A nanobody against a PemK-like protein, replacement by replacement

The starting design was a nanobody that sat against a PemK-like protein mainly through its third binding loop, CDR3, with CDR2 and a little of CDR1 alongside. Every structure and binding change described here was predicted by computation, not observed in an experiment.

The target sequence was: MTLSPGQIVLVDWRDALPKEPNRRRPAIVVEDADLFDPAYPNVILVPLTDDPGLAIPDLCVDIQPSAENGCSKPCFALAHHVTTTSKHRITVTGSHVSASQLSQIRHRIALAIGLD

The starting nanobody was: QVQLQESGGGLVQAGGSLRLSCAASGHTSSLLAMGWFRQAPGKEREFVGAIILSNDITSYADSVKDRFTISRDNAKNTVYLEMNNLKPEDTAVYYCAAAGEEGDNVFAPESYAYWGQGTQVTVSS

The two are predicted to dock like this:
């Protein structure tokens, strides 16, 4: 499984959604591709959501629908929810955020963890 | 409830063109996007393209980009797939699908709550 920074994947959060149907949710690959062997079992992701109640304005990046990102409605990249998961839980898509959006998301991760 | 009806499938020679139609009926005001998927025998269903209904932004699989075009007729709740320069590998059953508010990403089949019955497209070499 080959993953690229800025690529959108679908994540099976089954353990996080115990009573819902098995529905995958979008997330953005944010790890530095040069630091990780493709065989490494986990990937670093930032979730996408349409729930404004989870957005912290200085820590999220607004993502508007585009042909490249495939978002069906406006959504937020939640940099402060950066996480890791097993590659067995993800499905790749042909969609991605822009390089500018990826850079903004990575900057917000740095802010969220106390890096200036 | 939304019902989807595809039409326009058939047999066409390689290099030819075909237009598929998908008419949506029922509670269509809640739909955010409509998409096309295809499935060849023995393969998984794959994304072909989609249109976001609020602003007509279209997305396409790389394999069909520049050959296929999606458009729609607002008045008829109908989406079209114009297929040009068809190749034998385009042979499949083509499905129309529609996404409501729970759908997040047009590339994902899980975003689509409603599916048509499919229409066969066969491209002879």
């Amino acid at each position: 499984m080959t993953l690229s920074p800025g690529q959108i994947v679908l994540v099976d959060w089954r353990d996080a959604l115990p009573k819902e149907p098995n529905r995958r949710r979008p997330a953005i690959v944010v790890e530095d591709a040069d630091l990780f062997d493709p065989a490494y079992p986990n990937v670093i992701l930032v979730p996408l959501t349409d729930d404004p109640g989870l957005a912290i304005p200085d820590l999220c990046v607004d993502i508007q629908p585009s042909a490249e990102n495939g978002c069906s409605k406006p959504c937020f990249a939640l940099a402060h929810h950066v996480t890791t998961t097993s590659k067995h839980r993800i499905t790749v898509t042909g969609s991605h955020v822009s390089a500018s959006q990826l850079s903004q998301i990575r900057h917000r991760i740095a802010l969220a963890i106390g890096l200036d | 409830q939304v019902q989807l009806q595809e039409s326009g499938g058939g047999l066409v020679q390689a290099g030819g063109s075909l237009r598929l139609s998908c008419a949506a009926s029922g509670h269509t005001s809640s739909l955010l996007a409509m998409g096309w998927f295809r499935q060849a025998p023995g393969k998984e269903r794959e994304f072909v393209g989609a249109i976001i209904l609020s602003n007509d932004i279209t997305s396409y699989a790389d394999s069909v980009k520049d050959r296929f075009t999606i458009s729609r007729d607002n008045a008829k709740n109908t989406v079209y797939l114009e297929m040009n320069n068809l190749k034998p590998e385009d042979t499949a059953v083509y499905y129309c699908a529609a996404a409501g508010e729970e759908g997040d990403n047009v590339f994902a089949p899980e975003s689509y709550a409603y599916w048509g019955q499919g229409t066969q497209v066969t491209v002879s070499s």

Residues are numbered sequentially along each chain, not by an antibody scheme. The nanobody gripped a target loop running from P65 to K73. Its E101, G103, D104 and V106 used their backbones to hydrogen-bond with target K73, S72 and G70, while its I52, I57 and S59 met the same loop from CDR2. Further along CDR3, F107 rested against target G70, G94 and S95, and binder E110 formed a salt bridge with target R24. Each variant was built on the best design so far, which I will call the reference.

Under S59→I/F107→S, the predicted interface became weaker, and the reference stood. Isoleucine still touched target A67 but could not make serine's hydrogen bond to its backbone. Serine at binder position 107 gave up the ring's contacts and only grazed target T93. Either loss could have mattered, and new polar contacts elsewhere in CDR3 evidently did not compensate.

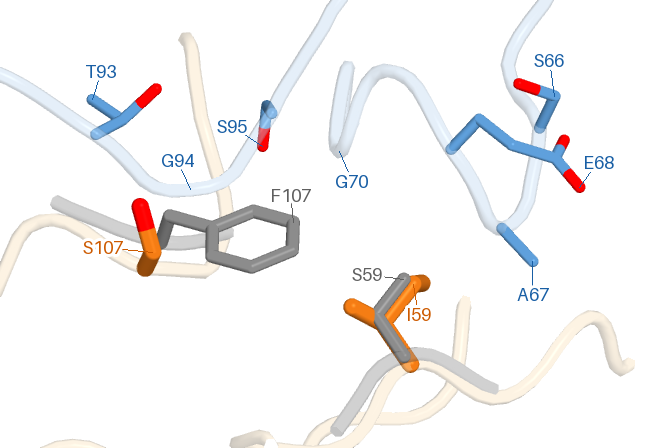
S59→I and F107→S are shown near target A67, G70 and T93, with old side chains gray, new ones orange and target residues blue. These views use one predicted model apiece and draw its polar contacts as dashes; the text counts only contacts that most of the models share.

Computationally, the binder carrying I52→T/E101→D bound comparably to the reference, and it was not kept. Threonine only brushed target C71 and S72, where isoleucine had leaned on S72. Aspartate preserved the hydrogen bond to target K73, plausibly because that bond came from the binder's backbone.

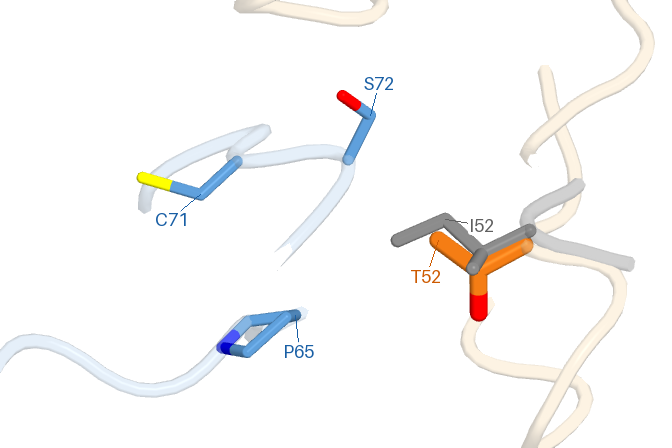
I52→T is shown beside target P65, C71 and S72.

Next came I52→Y/D104→T: predicted binding deteriorated, and the variant was dropped. Tyrosine reached target P65 and hydrogen-bonded to the backbone of S66 and C71, but binder I57 lost its contact with S66. Threonine kept the backbone bonds to target S72 while letting go of P26. New hydrogen bonds, then, did not guarantee a gain.

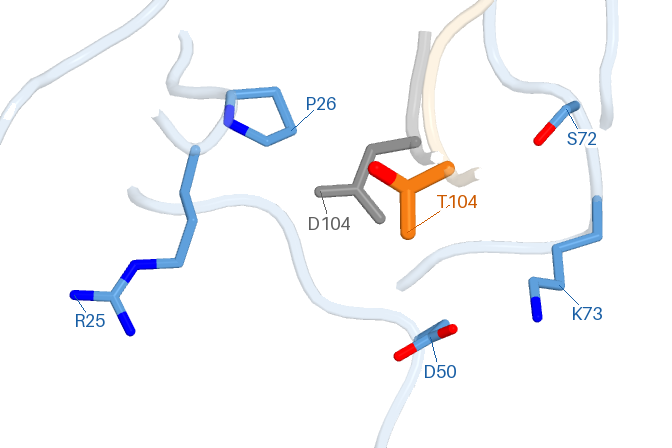
D104→T is shown among target P26, D50, S72 and K73.

Within CDR3, N105→S/A108→S strongly disfavored modelled binding and was set aside. In the reference, binder N105 hydrogen-bonded to the backbone of target N69 and touched G70, while binder A108 lay against target L10. The variant could not be placed reliably on the target, so there were no new contacts to explain the drop.

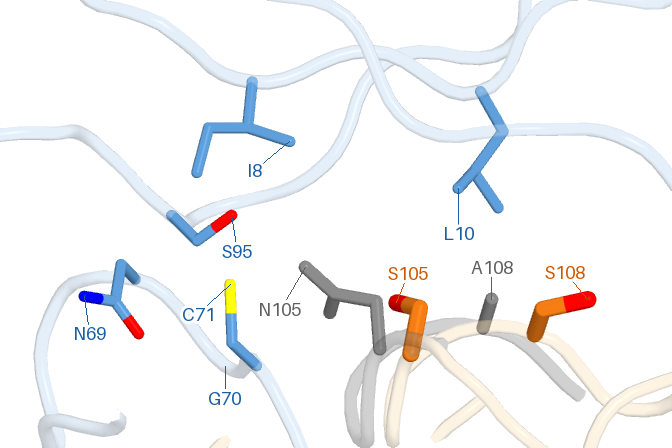
N105→S and A108→S are shown near target L10, N69 and G70.

Predicted binding after N105→R/V106→H deteriorated sharply, leaving the reference unchanged. Arginine lay against target P26 and C71, and histidine added hydrogen bonds along the target loop. However, binder I52 lost its contact with target S72, and binder G103 and D104 lost hydrogen bonding to it. The larger side chains may have disturbed the fit around that serine.

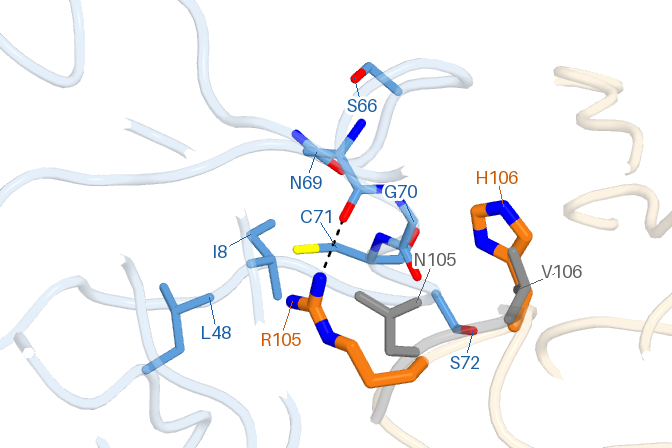
N105→R and V106→H are shown beside target G70, C71 and S72.

With I52→W/V106→N included, the binder was expected to fall far short of the reference, and both were discarded. Isoleucine had contacted target S72, and valine target G70. No trustworthy arrangement emerged for the variant, so crowding by tryptophan and the loss of valine's nonpolar surface remained only guesses.

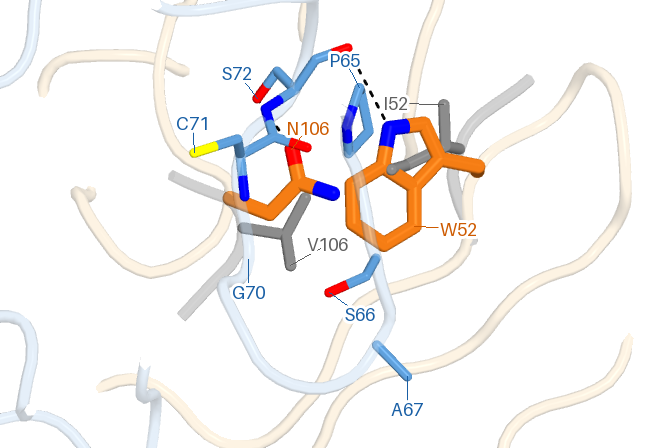
I52→W and V106→N are shown near target P65, G70 and S72.

Under I52→V/N105→I, the modelled interface became neither stronger nor weaker, so the reference stayed. Valine maintained the contact with target S72. Isoleucine at binder position 105 settled against target C71, with no hydrogen bond to N69, which suggested that asparagine's bond was dispensable if a nonpolar contact took its place.

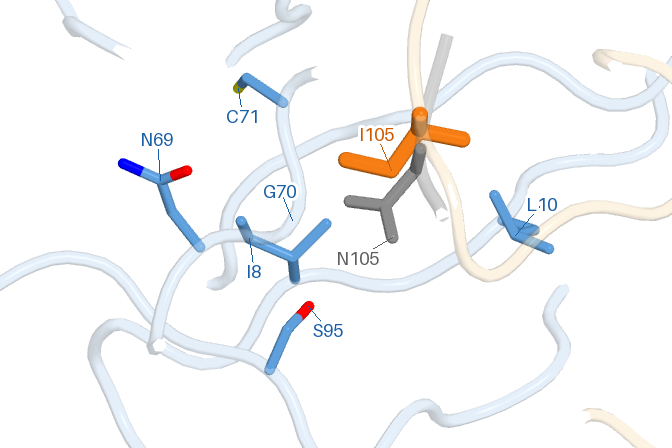
N105→I is shown beside target N69, G70 and C71.

Computationally, the binder carrying G103→N/N105→F bound better than the reference and took its place. Binder N103 kept the backbone bond to target S72 and added a side-chain hydrogen bond to it. Phenylalanine gave up the bond to target N69 but spread across I8, L10, P26, G70 and T93. An aromatic ring suits such a largely nonpolar patch, although either replacement could have supplied the gain.

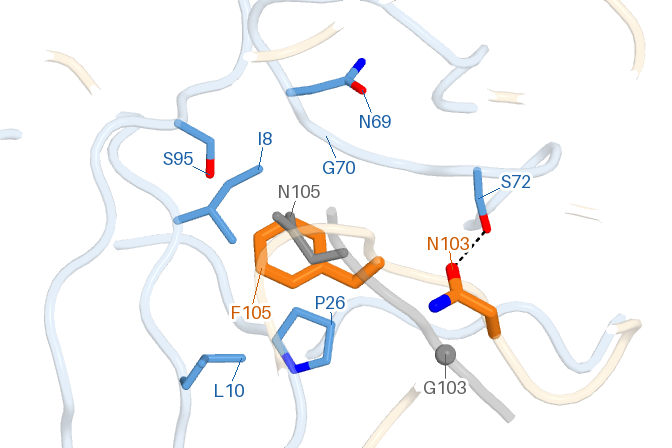
G103→N and N105→F are shown with target I8, L10, P26 and S72.

On that new reference came S59→R/E110→S: predicted binding fell steeply, and the pair was rejected. Binder S59 had hydrogen-bonded to the backbone of target A67, and binder E110 had lain against target R23 and R24, forming a salt bridge with the latter. The variant had no dependable placement, perhaps because separate polar anchors were changed at once.

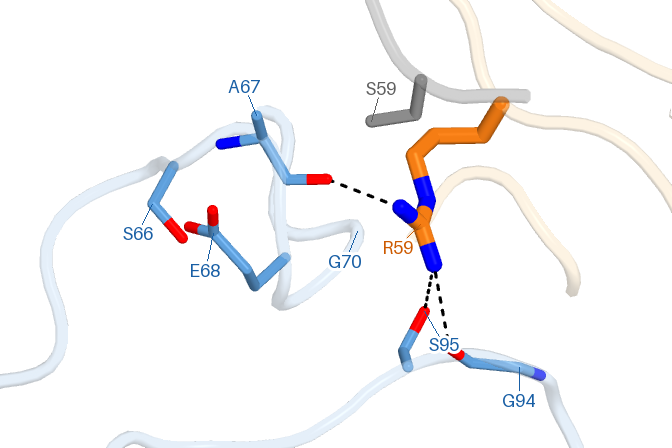
S59→R is shown near target S66, A67 and E68.

In the binding loops, L32→Y/E102→D weighed heavily against predicted binding and was not retained. Leucine had touched target S72, and the glutamate's backbone had hydrogen-bonded to target R23. Neither new residue held a lasting contact, and binder D104 also stopped resting against target D50.

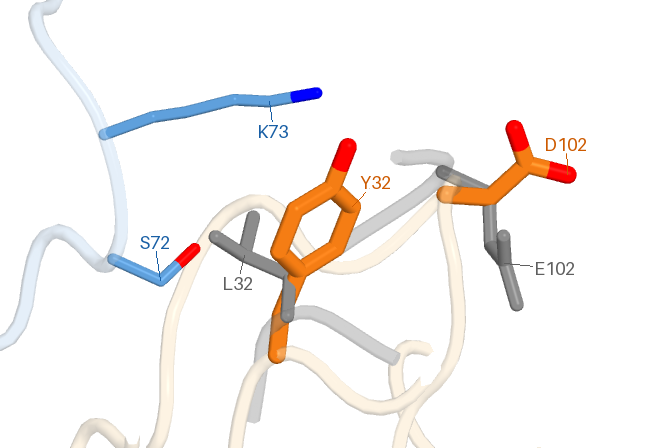
L32→Y and E102→D are shown with target S72 and K73.

Modelled binding after L32→Y/N103→H also deteriorated greatly, and the reference held. This time tyrosine lay against target S72 and hydrogen-bonded to its backbone, but histidine lost asparagine's bonds to that serine and merely skimmed S72 and K73. Tyrosine at binder position 32 was common to both large losses, which made it suspect, though it was never tested alone.

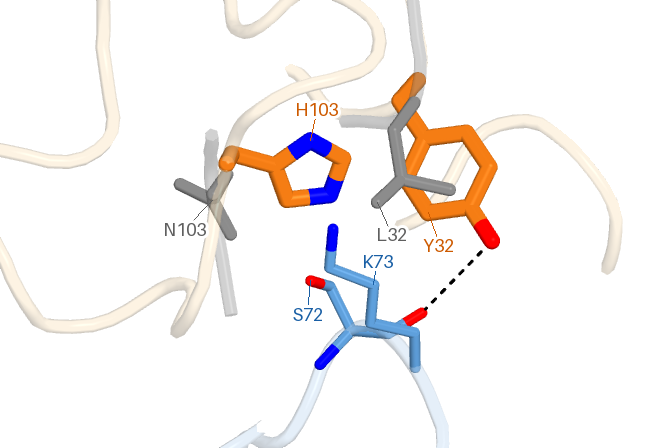
L32→Y and N103→H are shown beside target S72 and K73.

With A33→V/D104→A included, the binder was expected to outbind the reference, and both were carried forward. Valine made a glancing contact with target S72, where alanine had made no stable one. Binder D104 had formed a salt bridge with target R25 but also sat close to the negatively charged target D50. Alanine gave up that bridge while keeping the backbone bonds to S72 and the contacts with D50 and K73, and binder F105 now reached target T49. Relief of charge repulsion may have helped, but the earlier threonine variant had also removed the charge and fared worse, so side-chain shape or the accompanying replacements probably mattered too.

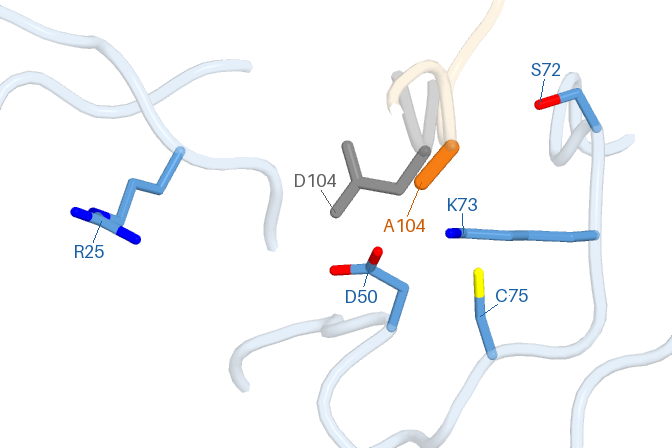
D104→A is shown among target R25, D50, S72 and K73.

Under I52→L/F105→L, the computed interface became much weaker, and the variant was abandoned. Leucine at binder position 52 still met target S72. In the reference, binder F105 by now nestled among target P26, L48, T49, C71 and C75, and leucine retained only P26 and C71. Binder S59, A104 and F107 also lost contacts. The smaller side chain probably underfilled this pocket.

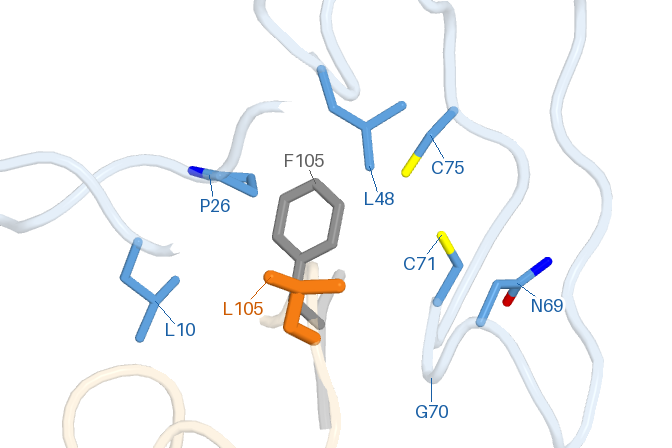
F105→L is shown among target P26, L48, C71 and C75.

Computationally, the binder carrying S59→Q/F105→Q bound far less well than the reference and was not adopted. Its position on the target was too uncertain to interpret. A flexible, polar glutamine would seem a poor substitute for the ring in a nonpolar pocket, but the serine that bonded to target A67 had gone as well.

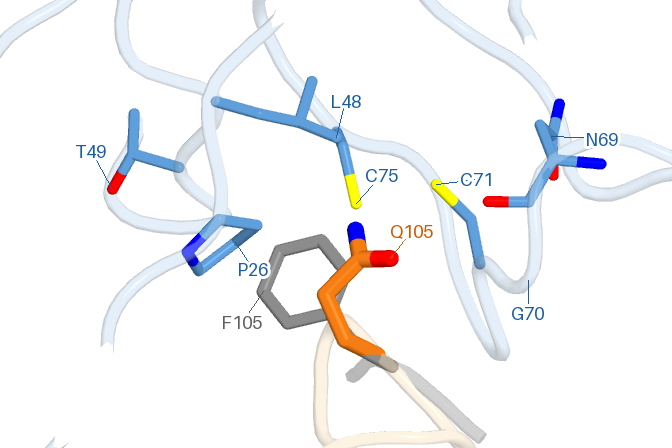
F105→Q is shown near target P26, L48, T49 and C75.

Then came N103→A/F105→Y: predicted binding held steady, and the reference was retained. Alanine kept the backbone bond to target S72 but lost the side-chain one. Tyrosine stayed against target P26, L48, T49 and C75, lost C71, and hydrogen-bonded to the backbone of D50. The pocket appeared to accept either ring, though a gain at one position could have masked a loss at the other.

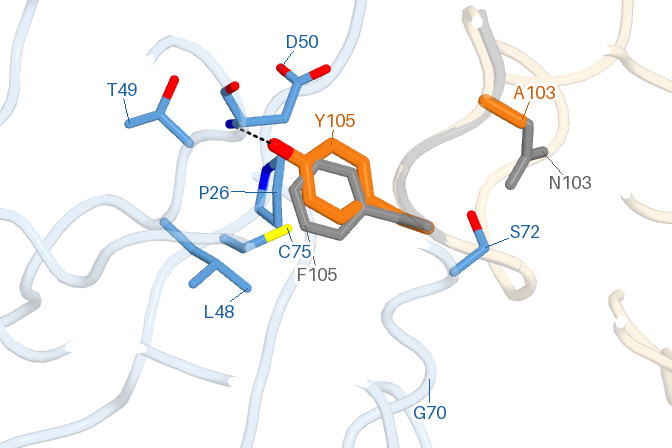
N103→A and F105→Y are shown with target P26, L48, D50 and S72.

Within CDR3, E101→Q/E110→Q disfavored modelled binding and was left behind. Binder Q101 preserved the backbone bond to target K73. Binder Q110 still bonded to the backbone of target R24 but lost the salt bridge and the close side-chain fit, and binder S59 sat less snugly on target A67. Since glutamine resembles glutamate without its charge, the missing salt bridge was a likely contributor.

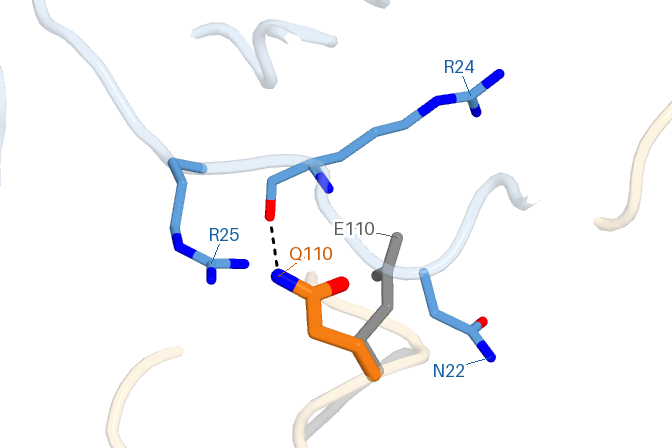
E110→Q is shown beside target N22, R24 and R25.

Predicted binding after P109→E/S111→E improved, and this variant became the reference. Binder E109 only grazed target R24, as proline had, and binder E111 brushed target R23, where serine had held no contact. Binder I57 also regained target S66. Such light contacts hardly explained the gain, though longer-range attraction between the glutamates and the arginines was a reasonable inference.

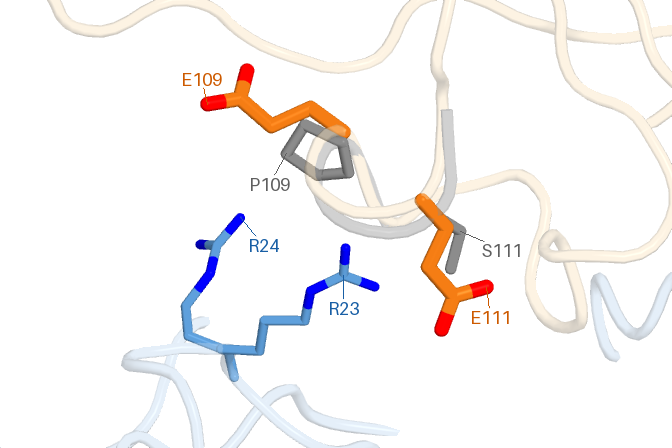
P109→E and S111→E are shown near target R23 and R24.

That design was the best overall. It carried A33→V/G103→N/D104→A/N105→F/P109→E/S111→E, had a confidently modelled interface, and was predicted to bind far better than the start.

Its sequence was: QVQLQESGGGLVQAGGSLRLSCAASGHTSSLLVMGWFRQAPGKEREFVGAIILSNDITSYADSVKDRFTISRDNAKNTVYLEMNNLKPEDTAVYYCAAAGEENAFVFAEEEYAYWGQGTQVTVSS

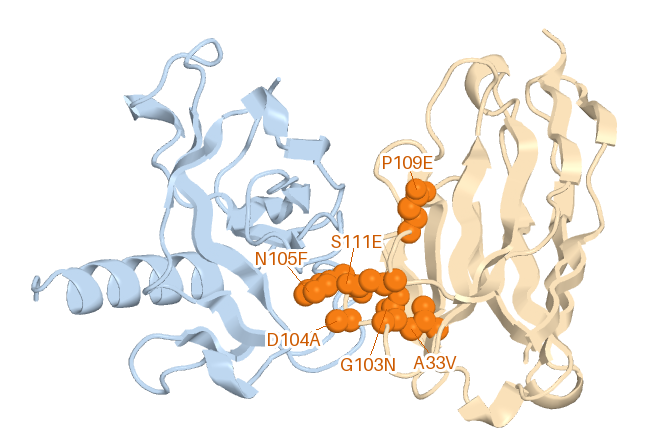
The whole final complex is shown with the target pale blue, the binder pale orange and the side chains that differ from the start as orange spheres.

So what did this target want? Replacements always came in pairs, so preferences at single positions remain inferences. The predictions favored a CDR3 whose backbone, at positions 101, 103, 104 and 106, hydrogen-bonded along target G70, S72 and K73. On that frame they favored asparagine at 103, with alanine tolerated, a small neutral alanine at 104 beside target D50, and phenylalanine or tyrosine at 105 to fill the pocket lined by target P26, L48, T49 and C75. Binder V106 and F107 extended the nonpolar contact. Facing target R23 and R24, they favored negative charge, with binder E110 making the salt bridge and glutamates on either side. In CDR2, they favored keeping I57 and S59 against target A67, with isoleucine, valine or threonine at binder position 52.

The predictions disfavored variants that put bulky aromatics at binder positions 32 or 52, replaced the ring at 105 or 107 with a nonaromatic side chain, exchanged S59 or V106, or removed the charge at 110.